Q: The target is the ascorbate-specific PTS system EIIA component from Carnobacteriaceae: MISAYLKDNTRFADEVENWEEAIALASQPLIEKNYISPLYIEEMIENVKVNGSYIVIVPGLAMPHASSEKGVLETGIAYLNLKKPVMFPDNQEVKVLLVLAAKDSTTHLDILSDVSSILIEDEFSDKLKEATSEEEIMELVETVEIYEG

The starting minibinder is: GKIIRLNPDEMAELLIGMFLLLKHAAEKMRNGGPPTRQEKADLFNQVRFFKRMREASVDPGVVVTSDDIRAFLAEYPDIPEQVRRFLERIANR

Backbone model:
């Protein structure tokens, strides 16, 4: 369940200097819990540099991840909302980051499957971008999870 | 058909392909309004097939064949070009 991985891992900030810093800041709840090491942050940044900005799924929302599990100790998801959006490569503006850290590739695909169910619901990405508290985010995610079964 | 098992590089491409499927579906929703029931079902089936390809590569009891991939390609002709080419390469090796 996405909600279980996301709990206590949400942050709100005013701005960051660049997209690399956005990924690092978004990852801090997972760093603090020792769910990931700084190596995983480096892997995610490298993935954007090498494979481009496919992780920007809809306007304003990126889902950073790496292609390997290097630096992942426990599975977790983290949410960062930026008051002032940051520019990602290919002129893609991002306001919300959902960092995905999966302990193994089966879990990684399961998380993406669950996220795909949530992202295609009406207005969900807009509501994520406009959220102002973790409570609001958790309500959004939990409501969609119930309907998807 | 030939039994398909992905190597680590192909696994990484599968994961990127999953993101591309999701991105493609989201783009269609913004351009065409709320997703129809069929559009939601298509995305779920495409995601399920990708998960099955992963499972087949780590679990001997799960089988995906080149014919399964070709059937997928025939059923979903409008998937992103990068995904289509990846699956064609896998089916034809």
């Amino acid at each position: 369940m996405i909600s279980a991985y996301l709990k206590d891992n949400t942050r709100f900030a005013d701005e960051v200097e660049n997209w690399e810093e956005a990924i690092a800041l978004a990852s801090q709840p997972l760093i603090e819990k020792n769910y990931i090491s700084p190596l995983y942050i480096e892997e995610m940044i490298e993935n954007v540099k090498v494979n481009g900005s496919y992780i920007v799924i809809v306007p304003g929302l990126a889902m950073p991840h790496a292609s390997s599990e290097k630096g992942v100790l426990e599975t977790g998801i983290a949410y960062l909302n930026l008051k002032k959006p940051v520019m990602f490569p290919d002129n893609q503006e991002v306001k919300v980051l959902l960092v995905l850290a999966a302990k193994d590739s089966t879990t990684h695909l399961d998380i993406l499957s669950d996220v795909s169910s949530i992202l295609i619901e009406d207005e969900f990405s807009d509501k994520l971008k406009e959220a102002t508290s973790e409570e609001e985010i958790m309500e959004l995610v939990e409501t969609v999870e119930i309907y998807e079964g | 058909g030939k039994i398909i098992r992905l190597n680590p590089d192909e696994m990484a491409e599968l994961l990127i392909g999953m993101f591309l499927l999701l991105k493609h579906a989201a783009e269609k929703m913004r351009n065409g309004g709320p997703p129809t029931r069929q559009e939601k079902a298509d995305l779920f089936n495409q995601v399920r097939f990708f998960k099955r390809m992963r499972e087949a590569s780590v679990d001997p009891g799960v089988v995906v064949t080149s014919d399964d991939i070709r059937a997928f390609l025939a059923e979903y002709p409008d998937i992103p070009e990068q995904v289509r080419r990846f699956l064609e390469r896998i089916a034809n090796r």

Where do they meet?

A: Two binder helices cover a helical stretch of the target, including Leu109, Leu112, Ser113 and Ile120, and loops carrying Tyr54, Val56, Pro59 and His65. The structures are model-generated and the binding effects predicted from them, so nothing here is measured.

Q: In the first round, is the binder worse after Phe44Lys?

A: No, it is predicted to bind about the same. Phenylalanine in the binder's second helix rests against target Ser117 and Ile120, while lysine finds no lasting partner, so that packing seems dispensable. The start remains the working design.

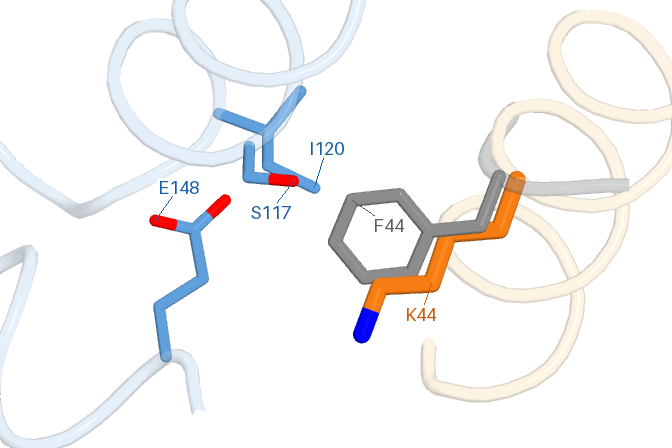
Phe44Lys near target Ser117 and Ile120, with the old side chain gray, the new one orange and target residues blue. Only one of the repeated predictions is pictured each time, with dashes for its possible hydrogen bonds; the text goes by what most predictions agree on, which may be fewer bonds.

Q: Would Lys23Glu make binding worse or better?

A: Far worse, by prediction, so lysine stays. From the first helix, it hydrogen-bonds to the backbone of target Val56 and lies against Ile57. With glutamate, the binder cannot be placed reliably. A plausible reason is that a carboxylate cannot donate a hydrogen bond to a backbone carbonyl.

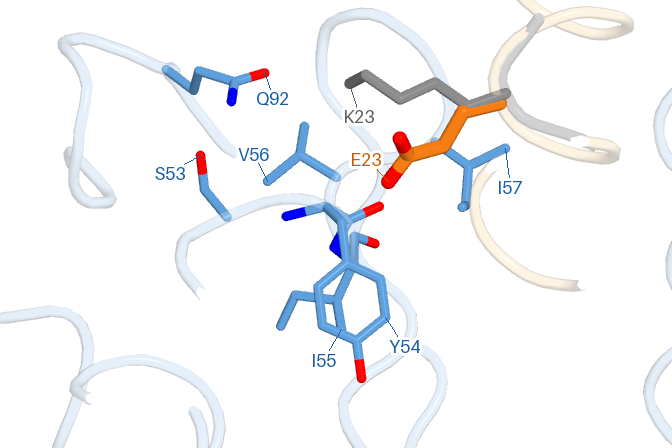
Lys23Glu, overlaid on the working design's pose, near target Val56 and Ile57.

Q: Tell me whether Phe19Thr affects binding.

A: It seems to: predicted binding improves, and the mutation is kept. The first-helix phenylalanine touches target Tyr54, Ile55, Ile57, Met63, His65 and Leu112. Threonine retains only Tyr54 and His65, but hydrogen-bonds to the histidine, and several contacts shift elsewhere. A small polar group may suit this partly polar spot better than a bulky ring.

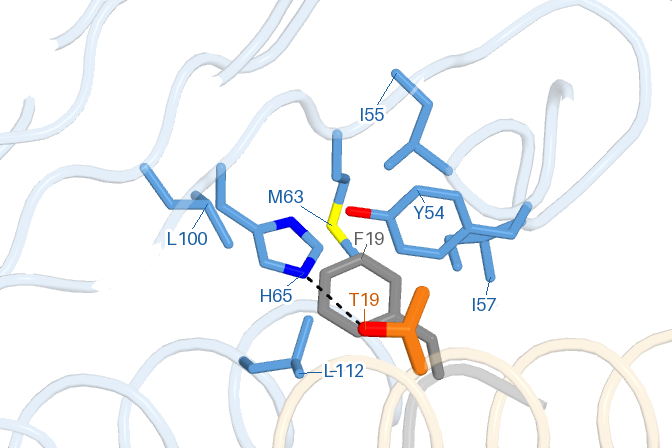
Phe19Thr among target Tyr54, Ile57, His65 and Leu112.

Q: Rank Leu22Tyr against the working design: which binds more strongly?

A: The variant is predicted to, and becomes the working design. Leucine in the first helix meets target Leu112 and Ser116. Tyrosine spreads across Ser113, Ser116, Ser117 and Ile120, hydrogen-bonding to both backbone and side chain of Ser113. A ring with a hydroxyl probably suits this serine-rich surface, although binder Thr19 and Arg30 lose hydrogen bonds.

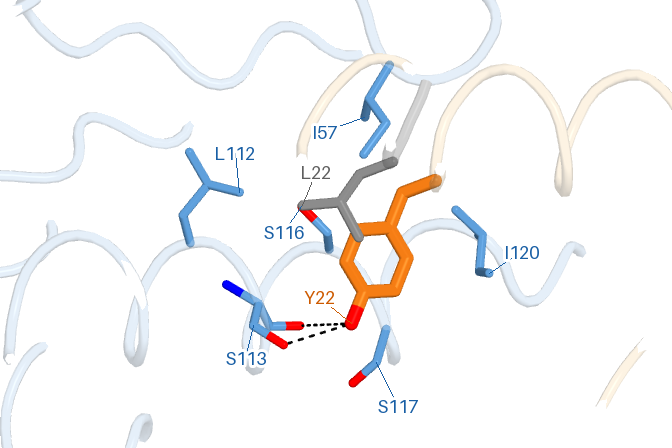
Leu22Tyr beside target Ser113, Ser116, Ser117 and Ile120.

Q: Is the binder any worse after Pro35Leu?

A: No, modelled binding is about the same, and proline stays. Neither side chain at this binder loop position holds a contact with the target, which may explain the tolerance.

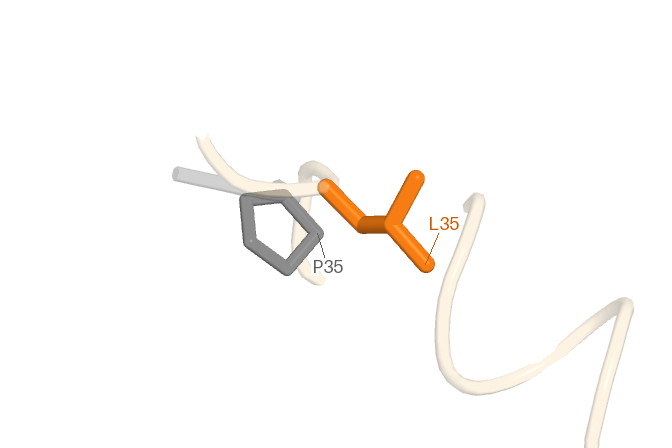
Pro35Leu, with no target residue near enough to draw.

Q: Hypothetically, would Ile16Arg hurt or help?

A: It is predicted to hurt greatly and is dropped. Isoleucine in the first helix leans on target Asn51 and Tyr54. The arginine variant has no dependable bound arrangement, so its contacts cannot tell us why.

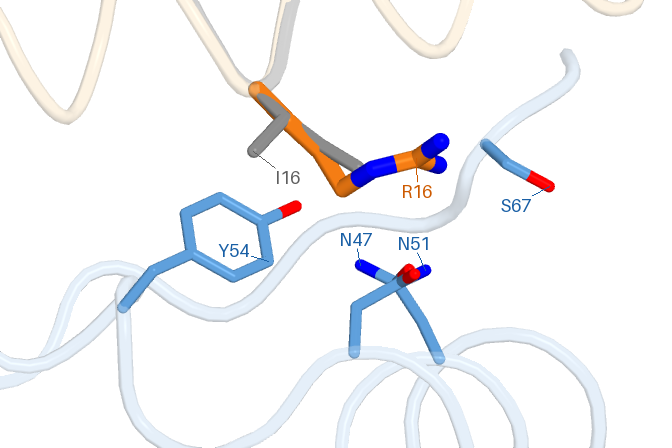
Ile16Arg, overlaid on the working design's pose, near target Asn51 and Tyr54.

Q: Does Val47His affect binding?

A: It seems to: computed binding weakens sharply, so valine stays. Valine in the second helix only grazes target Ser113. Histidine presses against that serine and hydrogen-bonds to it, while binder Tyr22 loses its bond to the serine's backbone and binder Lys51 its bond to the side chain. The larger residue may be displacing better partners.

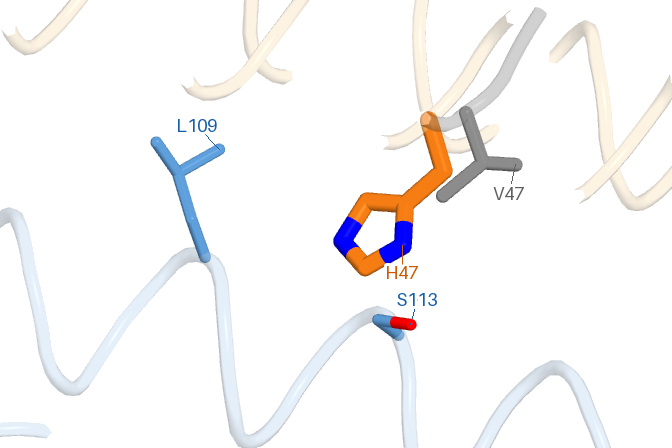
Val47His near target Leu109 and Ser113.

Q: Which binds more strongly, the Thr19Phe reversion or the working design?

A: The working design, by prediction, so threonine stays. Here it touches only target Tyr54, whereas phenylalanine recovers its broad packing, including His65 and Leu112. Threonine is preferred even without its His65 hydrogen bond, so that bond cannot be the whole explanation, and the contacts leave the cause open.

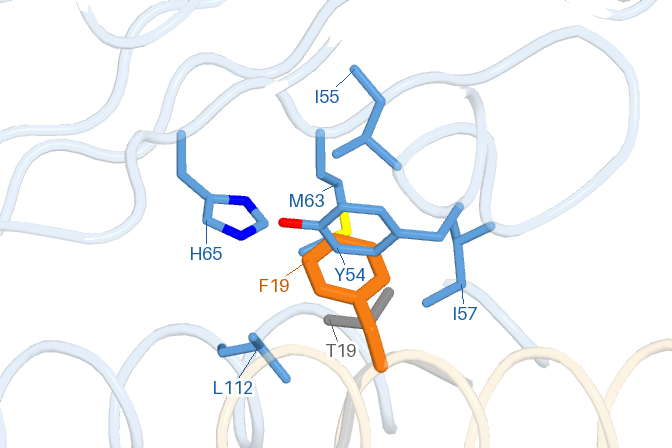
Thr19Phe among target Tyr54, Met63, His65 and Leu112.

Q: Is the binder worse after Met18Gly?

A: Yes, it is expected to bind worse, and methionine is retained. From the first helix, methionine covers target Leu109 and Leu112, while glycine scarcely reaches Leu112. Lost hydrophobic packing is the likely cost, and glycine may also loosen the helix.

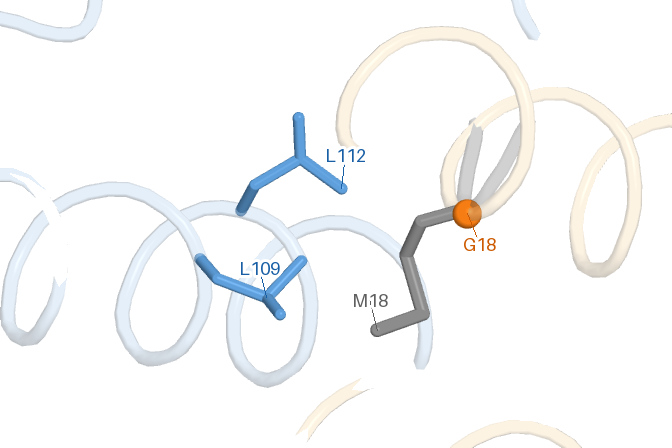
Met18Gly beside target Leu109 and Leu112.

Q: Would Ala25Tyr make binding worse or better?

A: Neither, in the predictions, so alanine stays. This first-helix alanine just brushes target Ile120. Tyrosine settles against it, but binder Met29 loses its own contact there, suggesting an even trade.

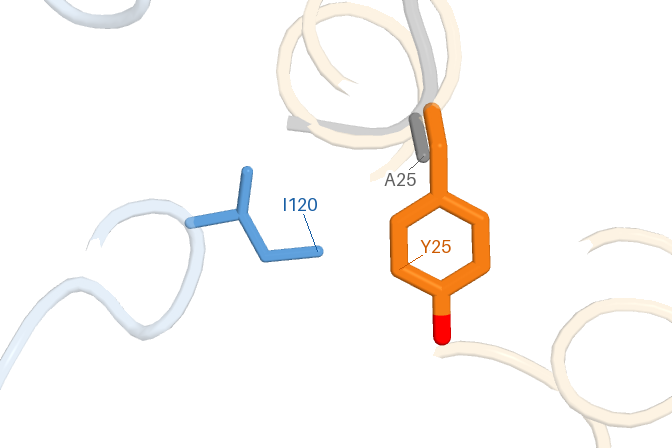
Ala25Tyr next to target Ile120.

Q: Tell me whether Leu15Arg changes binding.

A: It appears to: predicted binding weakens, and leucine stays. Leucine in the first helix sits against target His108 and Leu109. Arginine keeps both, reaches Leu112, forms a salt bridge with Glu69, and hydrogen-bonds to His108 and the Ser67 backbone. These gains don't explain the result, though pulling a charged group out of water may cost more than they return.

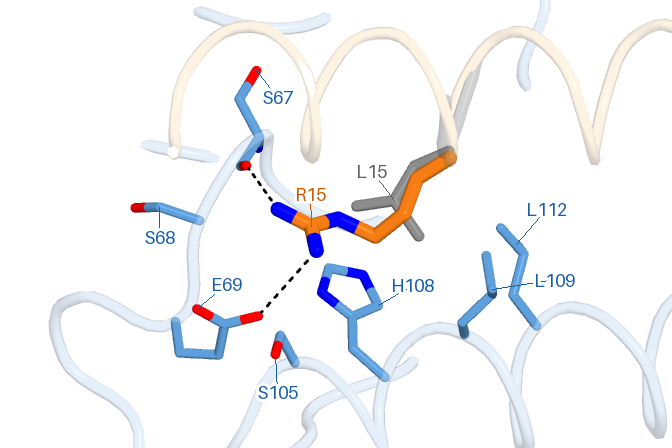
Leu15Arg near target Ser67, Glu69, His108 and Leu109.

Q: How does Tyr22Asn rank against the working design?

A: The working design is predicted to bind far more strongly, so tyrosine remains. Asparagine touches only target Ser116, giving up the Ser113 hydrogen bonds and the packing out to Ile120. Polarity without the ring's reach appears insufficient.

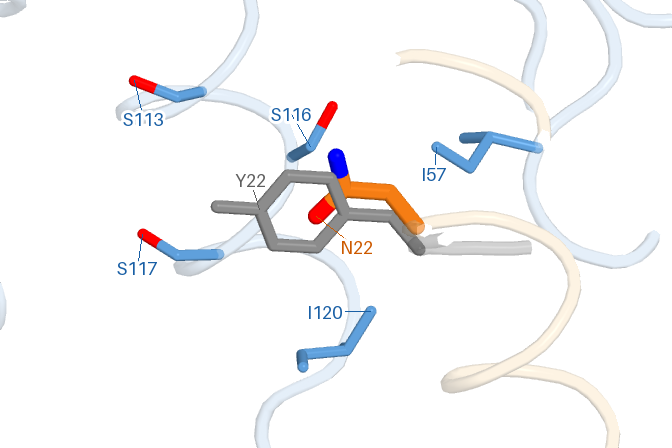
Tyr22Asn beside target Ser113, Ser116 and Ile120.

Q: Does Arg30Val leave a worse binder?

A: Yes, modelled binding is weaker, and arginine stays. Its long side chain extends from the first helix to target Pro59, which valine hardly reaches. Binder Lys23 also trades target Ile57 for Tyr54. Length may matter for holding this loop.

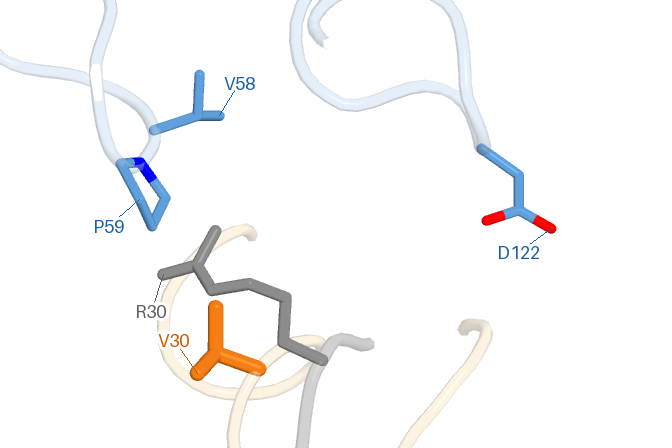
Arg30Val near target Val58, Pro59 and Asp122.

Q: Would Thr36Ser weaken or strengthen binding?

A: Neither is predicted, so threonine stays. This is a conservative swap in a binder loop, and neither residue steadily engages the target.

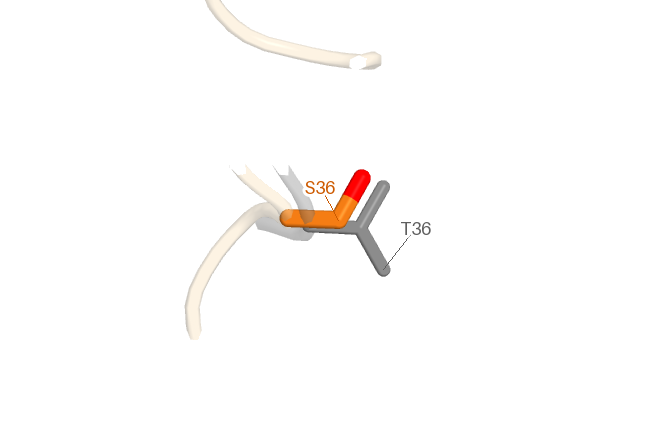
Thr36Ser, with no target residue within drawing distance.

Q: Does Arg54Ala have any effect on binding?

A: It seems to: computed binding improves, and the mutation joins the working design. Arginine in the second helix packs against target Thr106 and Leu109, bonds to the Thr106 backbone and forms a salt bridge with Asp110. Alanine only skims Thr106 and Leu109. Meanwhile, binder Pro8 and Met11 reach target Glu69 and Ser105, respectively, and binder Thr19 regains its hydrogen bond to target His65. Removing bulk may let the first helix settle better, despite lost contacts with target Asn51 and Ser67.

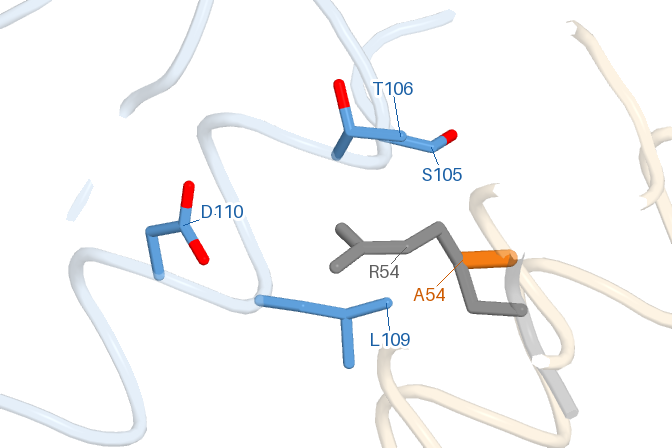
Arg54Ala near target Thr106, Leu109 and Asp110.

Q: Rank Val47Leu against that working design.

A: The working design is far stronger in the predictions, and valine stays. Leucine loses even valine's faint contact with target Ser113, and binder Ala26 comes away from target Ile120. As with histidine, extra bulk here may disturb the neighbouring fit.

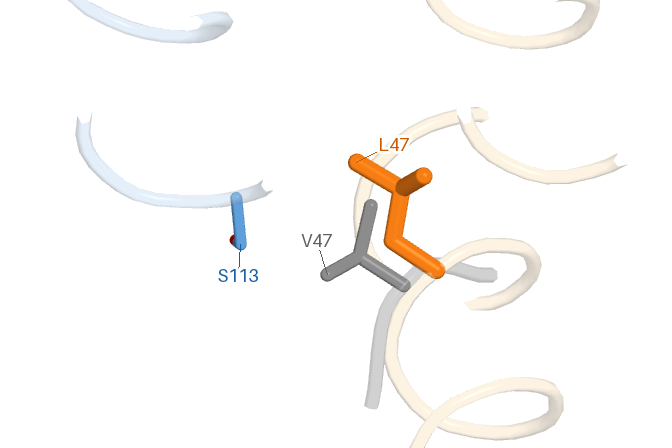
Val47Leu beside target Ser113.

Q: With Arg54Ala in place, is the binder worse after Ile16Arg?

A: No, in this round it is predicted to bind about the same, and isoleucine stays. Arginine keeps isoleucine's contact with target Tyr54 and adds Asn51, while binder Thr19 loses target His65. The earlier large penalty thus seems to depend on the rest of the binder.

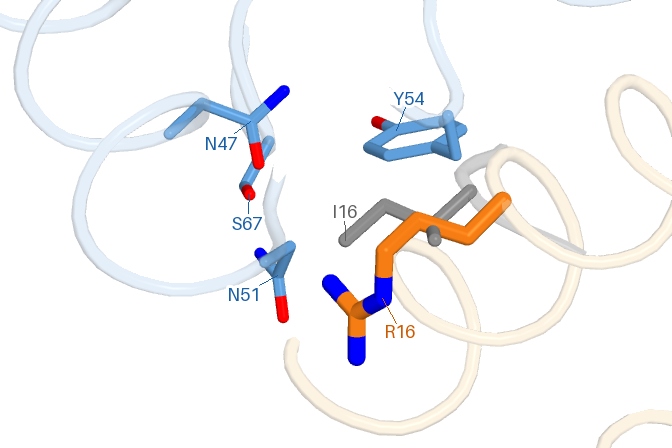
Ile16Arg near target Asn51, Tyr54 and Ser67.

Q: Which design ranks best overall?

A: Phe19Thr + Leu22Tyr + Arg54Ala, which has a confidently modelled interface and is predicted to bind far better than the start. Its sequence is: GKIIRLNPDEMAELLIGMTLLYKHAAEKMRNGGPPTRQEKADLFNQVRFFKRMAEASVDPGVVVTSDDIRAFLAEYPDIPEQVRRFLERIANR

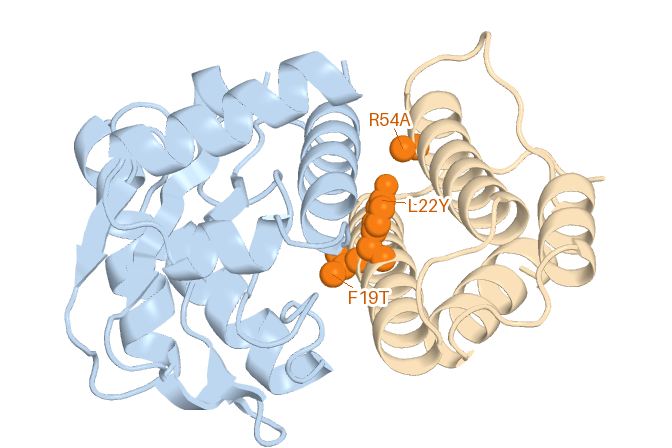
The final complex, with the target pale blue, the binder pale orange and side chains that differ from the start as orange spheres.

Q: What does this target want from a binder?

A: The predictions favor an interface carried mainly by the first helix. That means hydrophobic Leu15 and Met18 around target Leu109, small Thr19 beside target Tyr54 and His65, and Tyr22 laying a ring and hydroxyl along the target's serines. Long, basic Lys23 and Arg30 reach the target loop from Val56 to Pro59.

On the second helix, they favor compact Val47 and Ala54, with Lys51 between them bonding to target Asp110 and Ser113. They disfavor arginine at binder position 15, phenylalanine at 19, an acid at 23, shortened side chains at 18, 22 or 30, and added bulk at 47. Arginine at 16 is a risk that depends on context. Throughout, extra contacts alone are a poor guide to stronger predicted binding.